The binder covers a mixed surface on chemotaxis response regulator protein-glutamate methylesterase 4 from Nitrososphaerota: a helix with exposed hydrophobic side chains and charged edges, a neighbouring proline-phenylalanine loop, and a cluster of aspartates.

Target: MSKSVIIIDDDEDTVRLFSEFLEEKGINVVGNGFDGVTVVKLYKKLKPDVTLIDLNMPNGSGFYAIKKIHEIQPKARIIAVTADTSTETEEKLQKLNVPVVQKPFNIEHVVSSIND

Starting 64-residue minibinder: MMLIRLADRILEVLKRKGLMSEEVRRLEKEYIELKKKMHENPEEIKELENIVAALLFYIANSKQ

The predicted pose of the binder on its target:
């Protein structure tokens, strides 16, 4: 049974093209959003197996989304994607206990992470 | 074929974003050559998938 995923990234090209590739790999992309507020609504509605969140979105909305999703479902599977290697970001992600895919990344690593 | 459509869309985006580096141009050339001789056997489909993944790398990692 294929994994259902939502993708949250403020870059519309990335979302569209990434979704198409994941679908070619047998992953069911059930929704996408462009900011952290909409992801909470999507998560509640769609209850995806995995939520893929780009932390490079402005105003910290990725971290906001992670916290709100964990309030809904403490065991929610979230994969964070980030280019930021700062100690501050590492500490925030450690506290949230969310797996991270750091940029630059191989897209096959993301596919593998989604499938476990 | 879906992978061909996806490759074309990725290249269009790379051009629009000004991301046509030497490496991306090399991948475009490989894609064009593969597309010309492709008989869609499993090895060629995998090669095309690898090219698509490599092109996506430049889009996915362009936001810094």
């Amino acid at each position: 049974m294929s994994k259902s995923v939502i993708i949250i990234d403020d870059d519309e090209d990335t979302v569209r093209l990434f979704s198409e590739f994941l679908e070619e790999k047998g992953i069911n992309v059930v929704g996408n959003g462009f900011d952290g507020v909409t992801v909470v609504k999507l998560y509640k509605k769609l209850k995806p197996d995995v939520t893929l969140i780009d932390l490079n979105m402005p105003n910290g909305s990725g971290f906001y989304a992670i916290k709100k999703i964990h309030e809904i479902q403490p065991k929610a599977r979230i994969i964070a994607v980030t280019a930021d290697t700062s100690t501050e970001t590492e500490e925030k992600l450690q506290k949230l206990n969310v797996p991270v895919v750091q940029k630059p990344f191989n897209i096959e690593h993301v596919v593998s992470s989604i499938n476990d | 074929m879906m992978l061909i459509r996806l490759a074309d869309r990725i290249l269009e985006v790379l051009k629009r974003k000004g991301l046509m580096s030497e490496e991306v141009r090399r991948l475009e050339k490989e894609y064009i050559e593969l597309k010309k001789k492709m008989h869609e056997n499993p090895e060629e489909i995998k090669e095309l998938e690898n090219i698509v993944a490599a092109l996506l790398f430049y889009i996915a990692n362009s936001k810094q």

The binder lays its first and third helices on this surface. All structures and binding outcomes here are computed, with no experiment behind them. Binder residues go by position; names such as F21 always belong to the target.

## Round 1: positions 2 and 60

We begin with M to R at position 2, against E24, and A to L at position 60, against F105. The predicted effect is stronger binding, and this becomes the parent sequence. Arginine stays on E24, while leucine reaches T14, F18, F105 and I107. It plausibly fills hydrophobic space that alanine leaves empty, though neither mutation is tested alone.

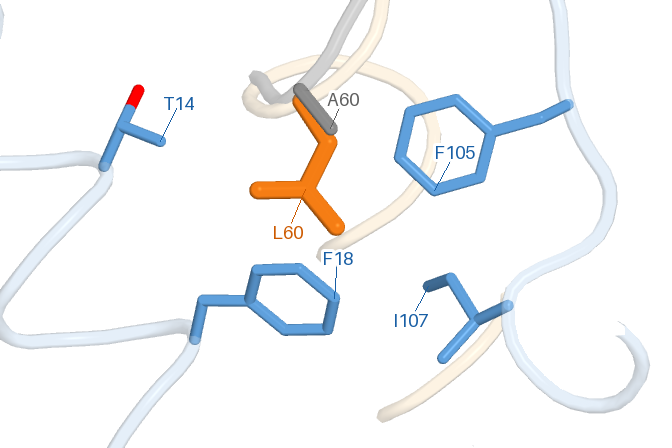
A to L at position 60 with T14, F18, F105 and I107; the old side chain is gray, the new orange and the target's residues blue. In every panel, a dashed line is a polar contact in that particular model; the discussion ignores those that don't recur across predictions.

## Round 2: positions 10 and 60

I to Q at position 10, on L17, accompanies L to K at position 60, among those hydrophobic residues. Bearing both, the binder is expected to bind less strongly. Glutamine still touches L17, but the pose shifts and lysine pairs with D9, D10 and D54, near the positive K103. Salt bridges apparently fail to repay the lost packing.

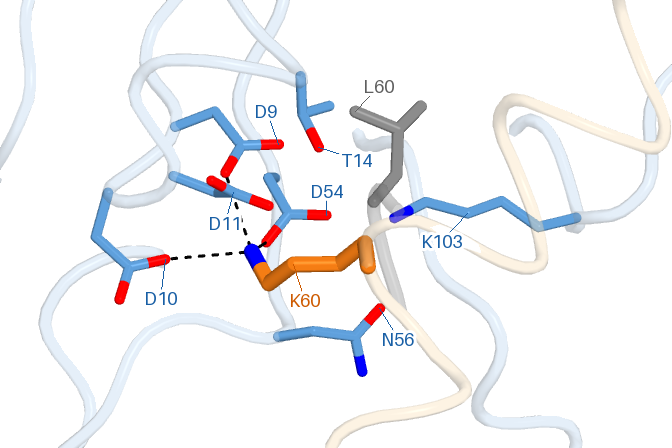
L to K at position 60 near D9, D10, D54 and K103, with the old binder overlaid on the new pose.

## Round 3: positions 56 and 61

L to F at position 56 alters a residue nestled among L17, F18, F21 and I107; N to D at position 61 alters one hydrogen-bonded to the F105 backbone. The variant is a weaker predicted hit than the parent sequence. Phenylalanine trades F21 and I107 for T14 and F105, and aspartate loses the hydrogen bond. Either could be responsible.

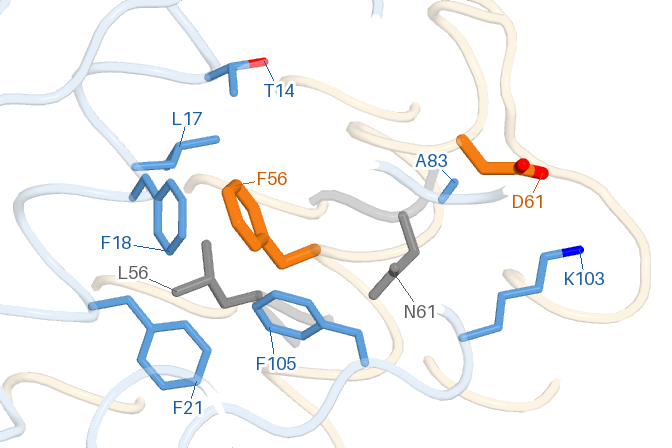
L to F at position 56 and N to D at position 61, with L17, F18, F21 and F105.

## Round 4: positions 3, 49 and 56

Next come L to F at position 3, on E24; E to I at position 49, salt-bridged to K25; and L to P at position 56, in the hydrophobic patch. The changes badly hurt predicted binding, leaving no reliable docking arrangement. Proline probably disrupts the third helix.

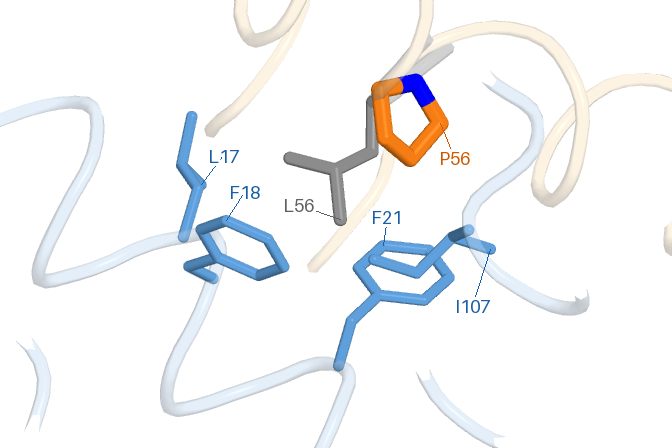
L to P at position 56 with L17, F18, F21 and I107.

## Round 5: positions 49 and 56

E to V at position 49 and L to Y at position 56 revisit the K25 bridge and the same patch. The expected effect is much weaker binding. No trustworthy pose emerges, so there are no contacts to read, but tyrosine may be too bulky and polar here.

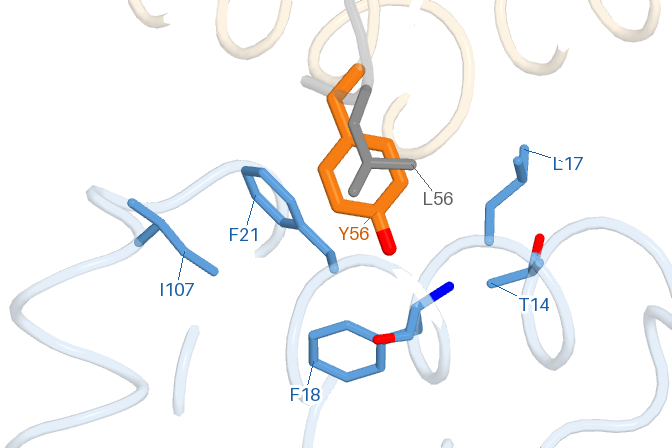
L to Y at position 56 with T14, L17, F18, F21 and I107.

## Round 6: positions 49, 52 and 53

E to R at position 49 replaces the partner of K25, while V to T at position 52 and A to G at position 53 change residues resting on F21. With all three, the binder is predicted to bind more strongly and becomes the parent sequence. Arginine and threonine lie against F21, and glycine only grazes it. Arginine's long aliphatic stem may cover the ring while glycine gives it room, but their contributions cannot be separated.

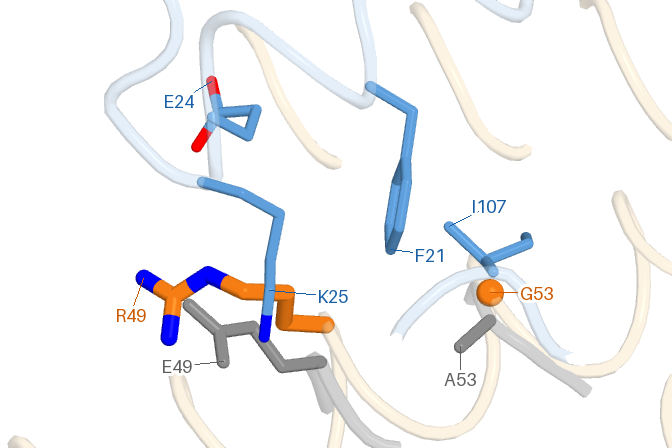
E to R at position 49 and A to G at position 53, with F21, E24, K25 and I107.

## Round 7: positions 9 and 36

R to A at position 9 shortens a side chain that touches L17 and pairs with E20; K to A at position 36 lies off the interface. This is a comparable hit in the prediction, so the parent sequence stays. Alanine merely brushes R16 and L17, suggesting the E20 bridge is dispensable.

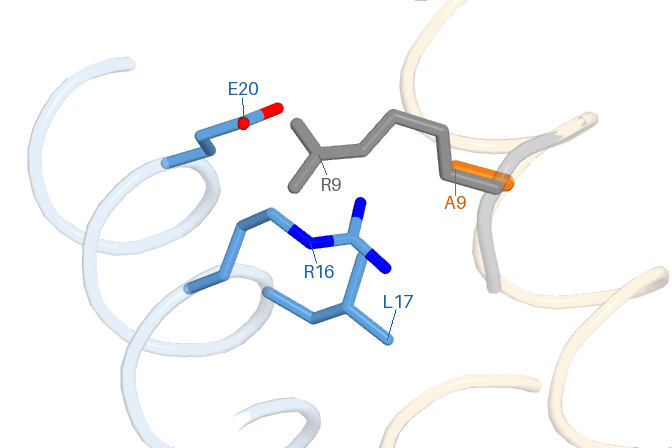
R to A at position 9 with R16, L17 and E20.

## Round 8: positions 16 and 60

R to Y at position 16, paired with D13, joins L to D at position 60, against F18, F105 and I107. The pair severely hurts modelled binding. Tyrosine finds no steady partner. Aspartate engages T14 and K103 but sits near D9 and D54, probably adding repulsion to the loss of hydrophobic packing.

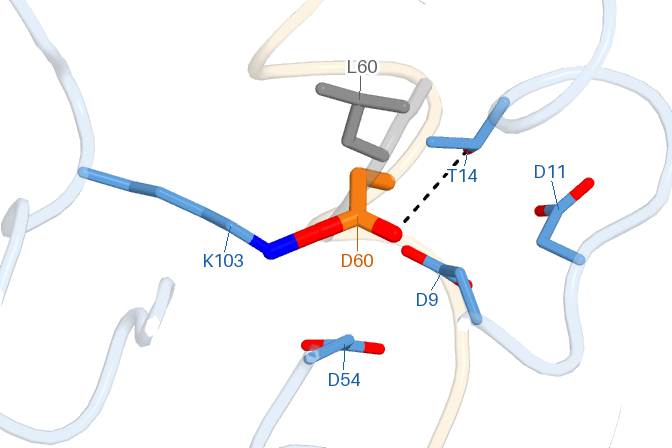
L to D at position 60 near D9, T14, D54 and K103, with the old binder overlaid on the new pose.

## Round 9: positions 9, 49 and 52

R to G at position 9, beside L17 and E20, comes with R to K at position 49 and T to W at position 52, both on F21. Binding is predicted to get much weaker. Glycine makes no steady contact, lysine pairs with E24, and tryptophan spreads over E20, F21 and E24. Position 6 loses L17 and F21, perhaps crowded out by the large ring.

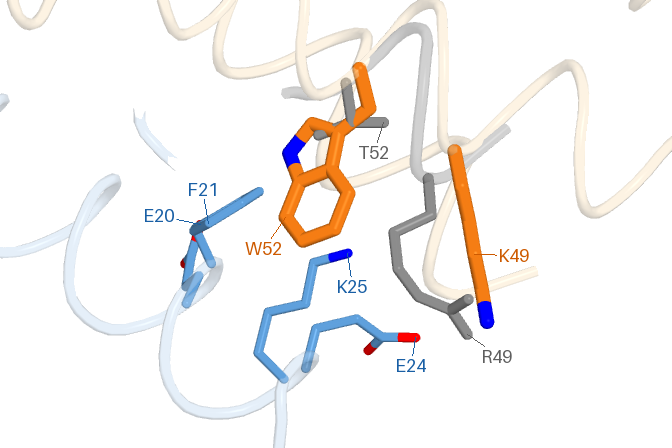
T to W at position 52 and R to K at position 49, with E20, F21, E24 and K25.

## Round 10: positions 9, 53 and 64

R to L at position 9 replaces the E20 partner, G to Y at position 53 sits by F21 and I107, and Q to V at position 64 lies near N56. So mutated, the binder is expected to bind far less strongly. Leucine and valine make only glancing contacts. Tyrosine presses on F21, K25 and I107, possibly as a wedge, since positions 6 and 49 both lose F21.

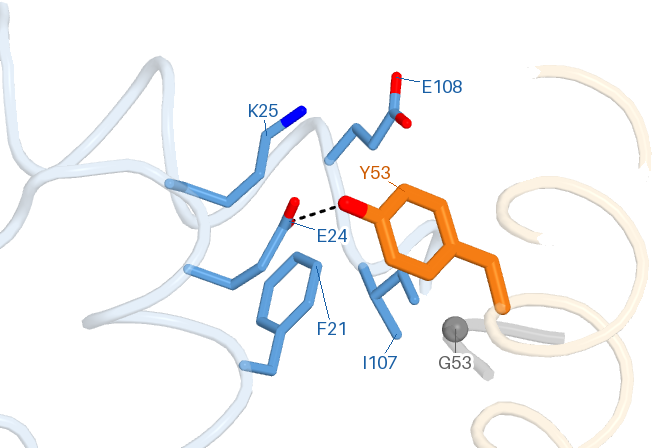
G to Y at position 53 with F21, K25 and I107.

## Round 11: positions 6 and 64

L to F at position 6, against L17, E20 and F21, accompanies Q to S at position 64, which grazes N56. The result is a far weaker predicted hit. Phenylalanine keeps the same partners and serine remains peripheral, so their own contacts explain little. Positions 49 and 52 do lose F21, hinting that the ring displaces neighbouring packing.

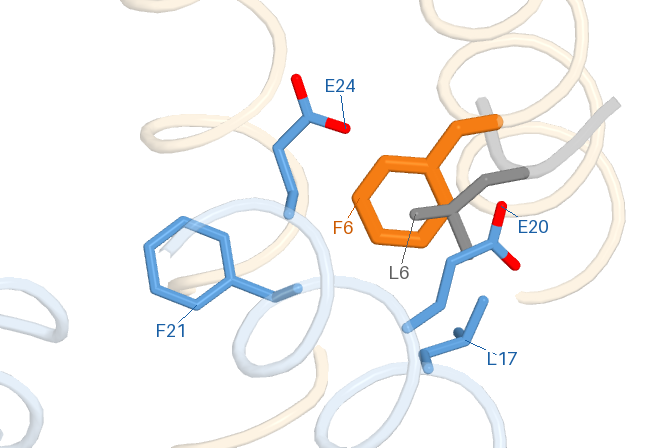
L to F at position 6 with L17, E20, F21 and E24.

## Round 12: positions 3 and 9

L to V at position 3 alters the E24 contact, and R to Y at position 9 the contacts with L17 and E20. These changes greatly hurt computed binding. Valine loses touch with the target; tyrosine hydrogen-bonds to D13 and leans on R16 and L17. Positions 6 and 13 lose L17, which may outweigh the new bond.

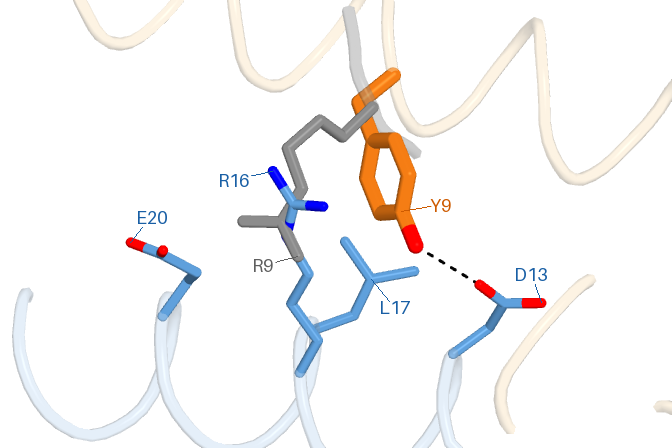
R to Y at position 9 with D13, R16, L17 and E20.

## Round 13: positions 9 and 63

R to A at position 9, by L17 and E20, returns with K to P at position 63, which bridges to D9, D10 and D54. Predicted binding gets neither stronger nor weaker, and neither mutation is kept. Alanine skims L17 and proline has no lasting contact. Those salt bridges may barely repay the cost of shedding water.

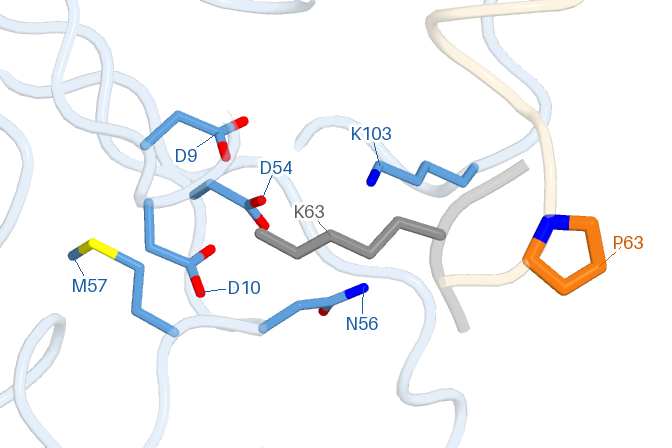
K to P at position 63 with D9, D10, D54 and N56.

## Round 14: positions 63 and 64

K to M at position 63 again replaces the aspartates' partner, alongside Q to H at position 64, near N56. The binder's modelled strength is about unchanged, and the parent sequence stands. Methionine rests on A83 and histidine has no steady partner, again suggesting a tolerant tail.

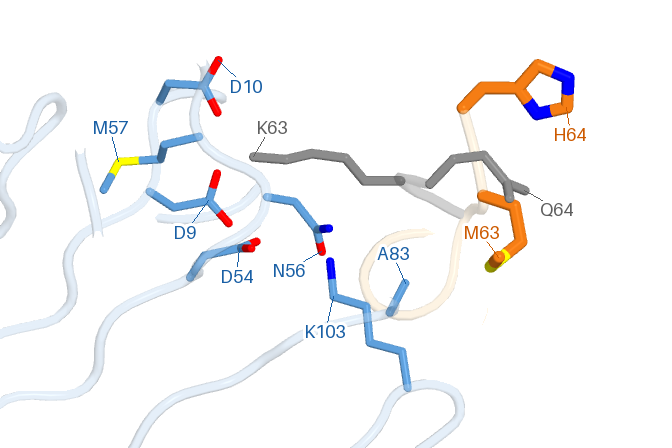
K to M at position 63 and Q to H at position 64, with D9, D10, D54, N56 and A83.

## Round 15: positions 3, 17 and 49

Here we have L to F at position 3, on E24; K to E at position 17, paired with D11; and R to K at position 49, on F21. This is a much weaker computed hit. Phenylalanine adds F21, lysine scarcely reaches that ring, and glutamate lies near D13. Charge repulsion and disturbed F21 packing are both plausible causes.

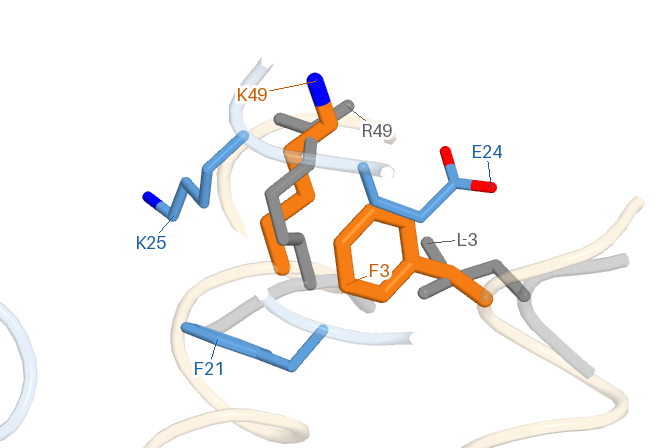
L to F at position 3 and R to K at position 49, with F21, E24 and K25.

## Round 16: positions 52 and 53

T to V at position 52 restores the original residue on F21, while G to I at position 53 enlarges one just touching F21 and I107. Together they hurt predicted binding. Valine keeps F21, and isoleucine meets F21, I107 and E108. Position 49 loses F21 and position 56 loses L17, again consistent with crowding from position 53.

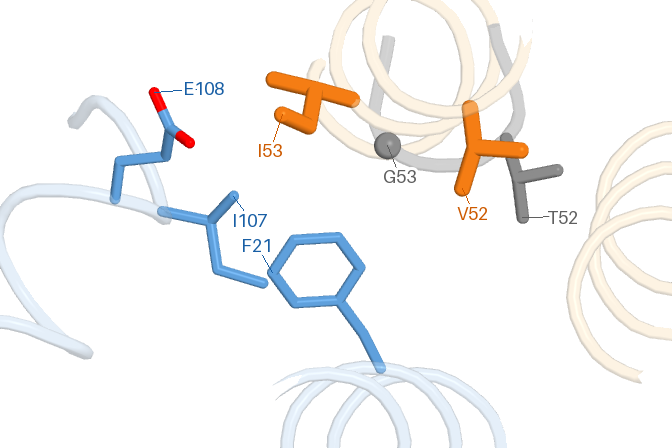
G to I at position 53 and T to V at position 52, with F21, I107 and E108.

## Round 17: positions 17, 31 and 57

K to R at position 17, paired with D11, joins Y to F at position 31, off the interface, and F to Y at position 57, on P104 and F105. Expected binding stays about level, and the parent sequence is retained. Arginine bridges both D11 and D13, while tyrosine touches the loop only lightly; a small gain and loss may cancel.

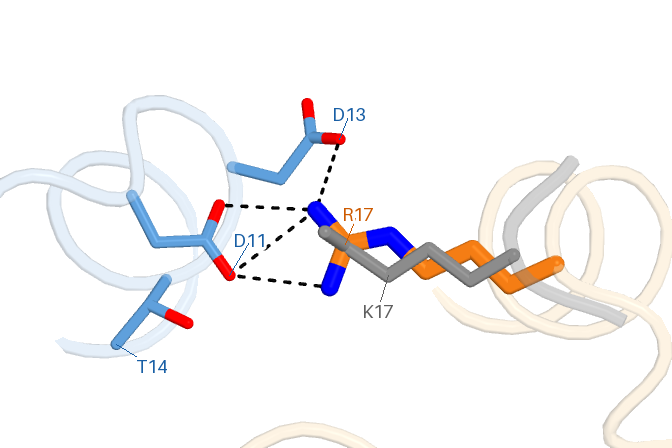
K to R at position 17 with D11, D13 and T14.

## Round 18: positions 6 and 56

L to Y at position 6 and L to Y at position 56 change leucines that both contact L17 and F21. Bearing these tyrosines, the binder is predicted to bind far less strongly. It cannot be placed with confidence, which fits the idea that these sites accommodate rings poorly.

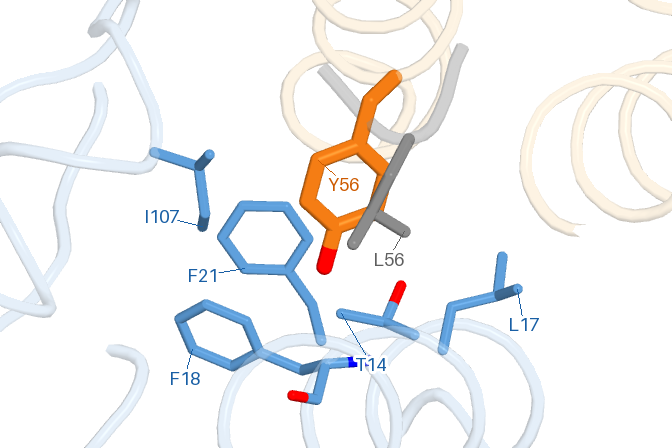
L to Y at position 56 with T14, L17, F18, F21 and I107.

## What the target wants

The best design is the parent sequence from round 6, carrying R at positions 2 and 49, T at 52, G at 53 and L at 60. Its modelled interface is confident, and it is predicted to bind far better than the start.

Final sequence: MRLIRLADRILEVLKRKGLMSEEVRRLEKEYIELKKKMHENPEEIKELRNITGALLFYILNSKQ

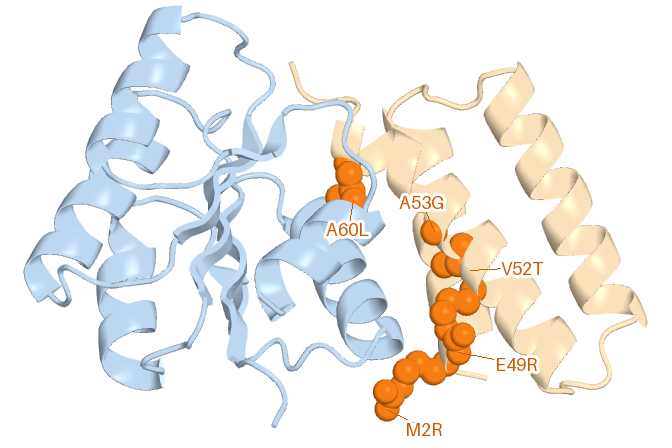
The final complex, with the target pale blue, the binder pale orange and side chains that differ from the start as orange spheres.

The predictions favor closely fitted aliphatic packing across L17, F18, F21, F105 and I107, with leucines at binder positions 6, 56 and 60. Around F21, they favor arginine at 49, threonine at 52 and glycine at 53 in combination. The best design also keeps an aromatic at 57 on P104 and F105, asparagine at 61 for the backbone hydrogen bond, and a positive residue at 17 facing D11. The salt bridges from positions 9 and 63 appear optional.

Because the mutations come in groups, individual blame remains an inference. Still, the predictions argue against rings at 6 and 56, proline at 56, bulk at 52 and 53, either charge at 60, and an acid at 17.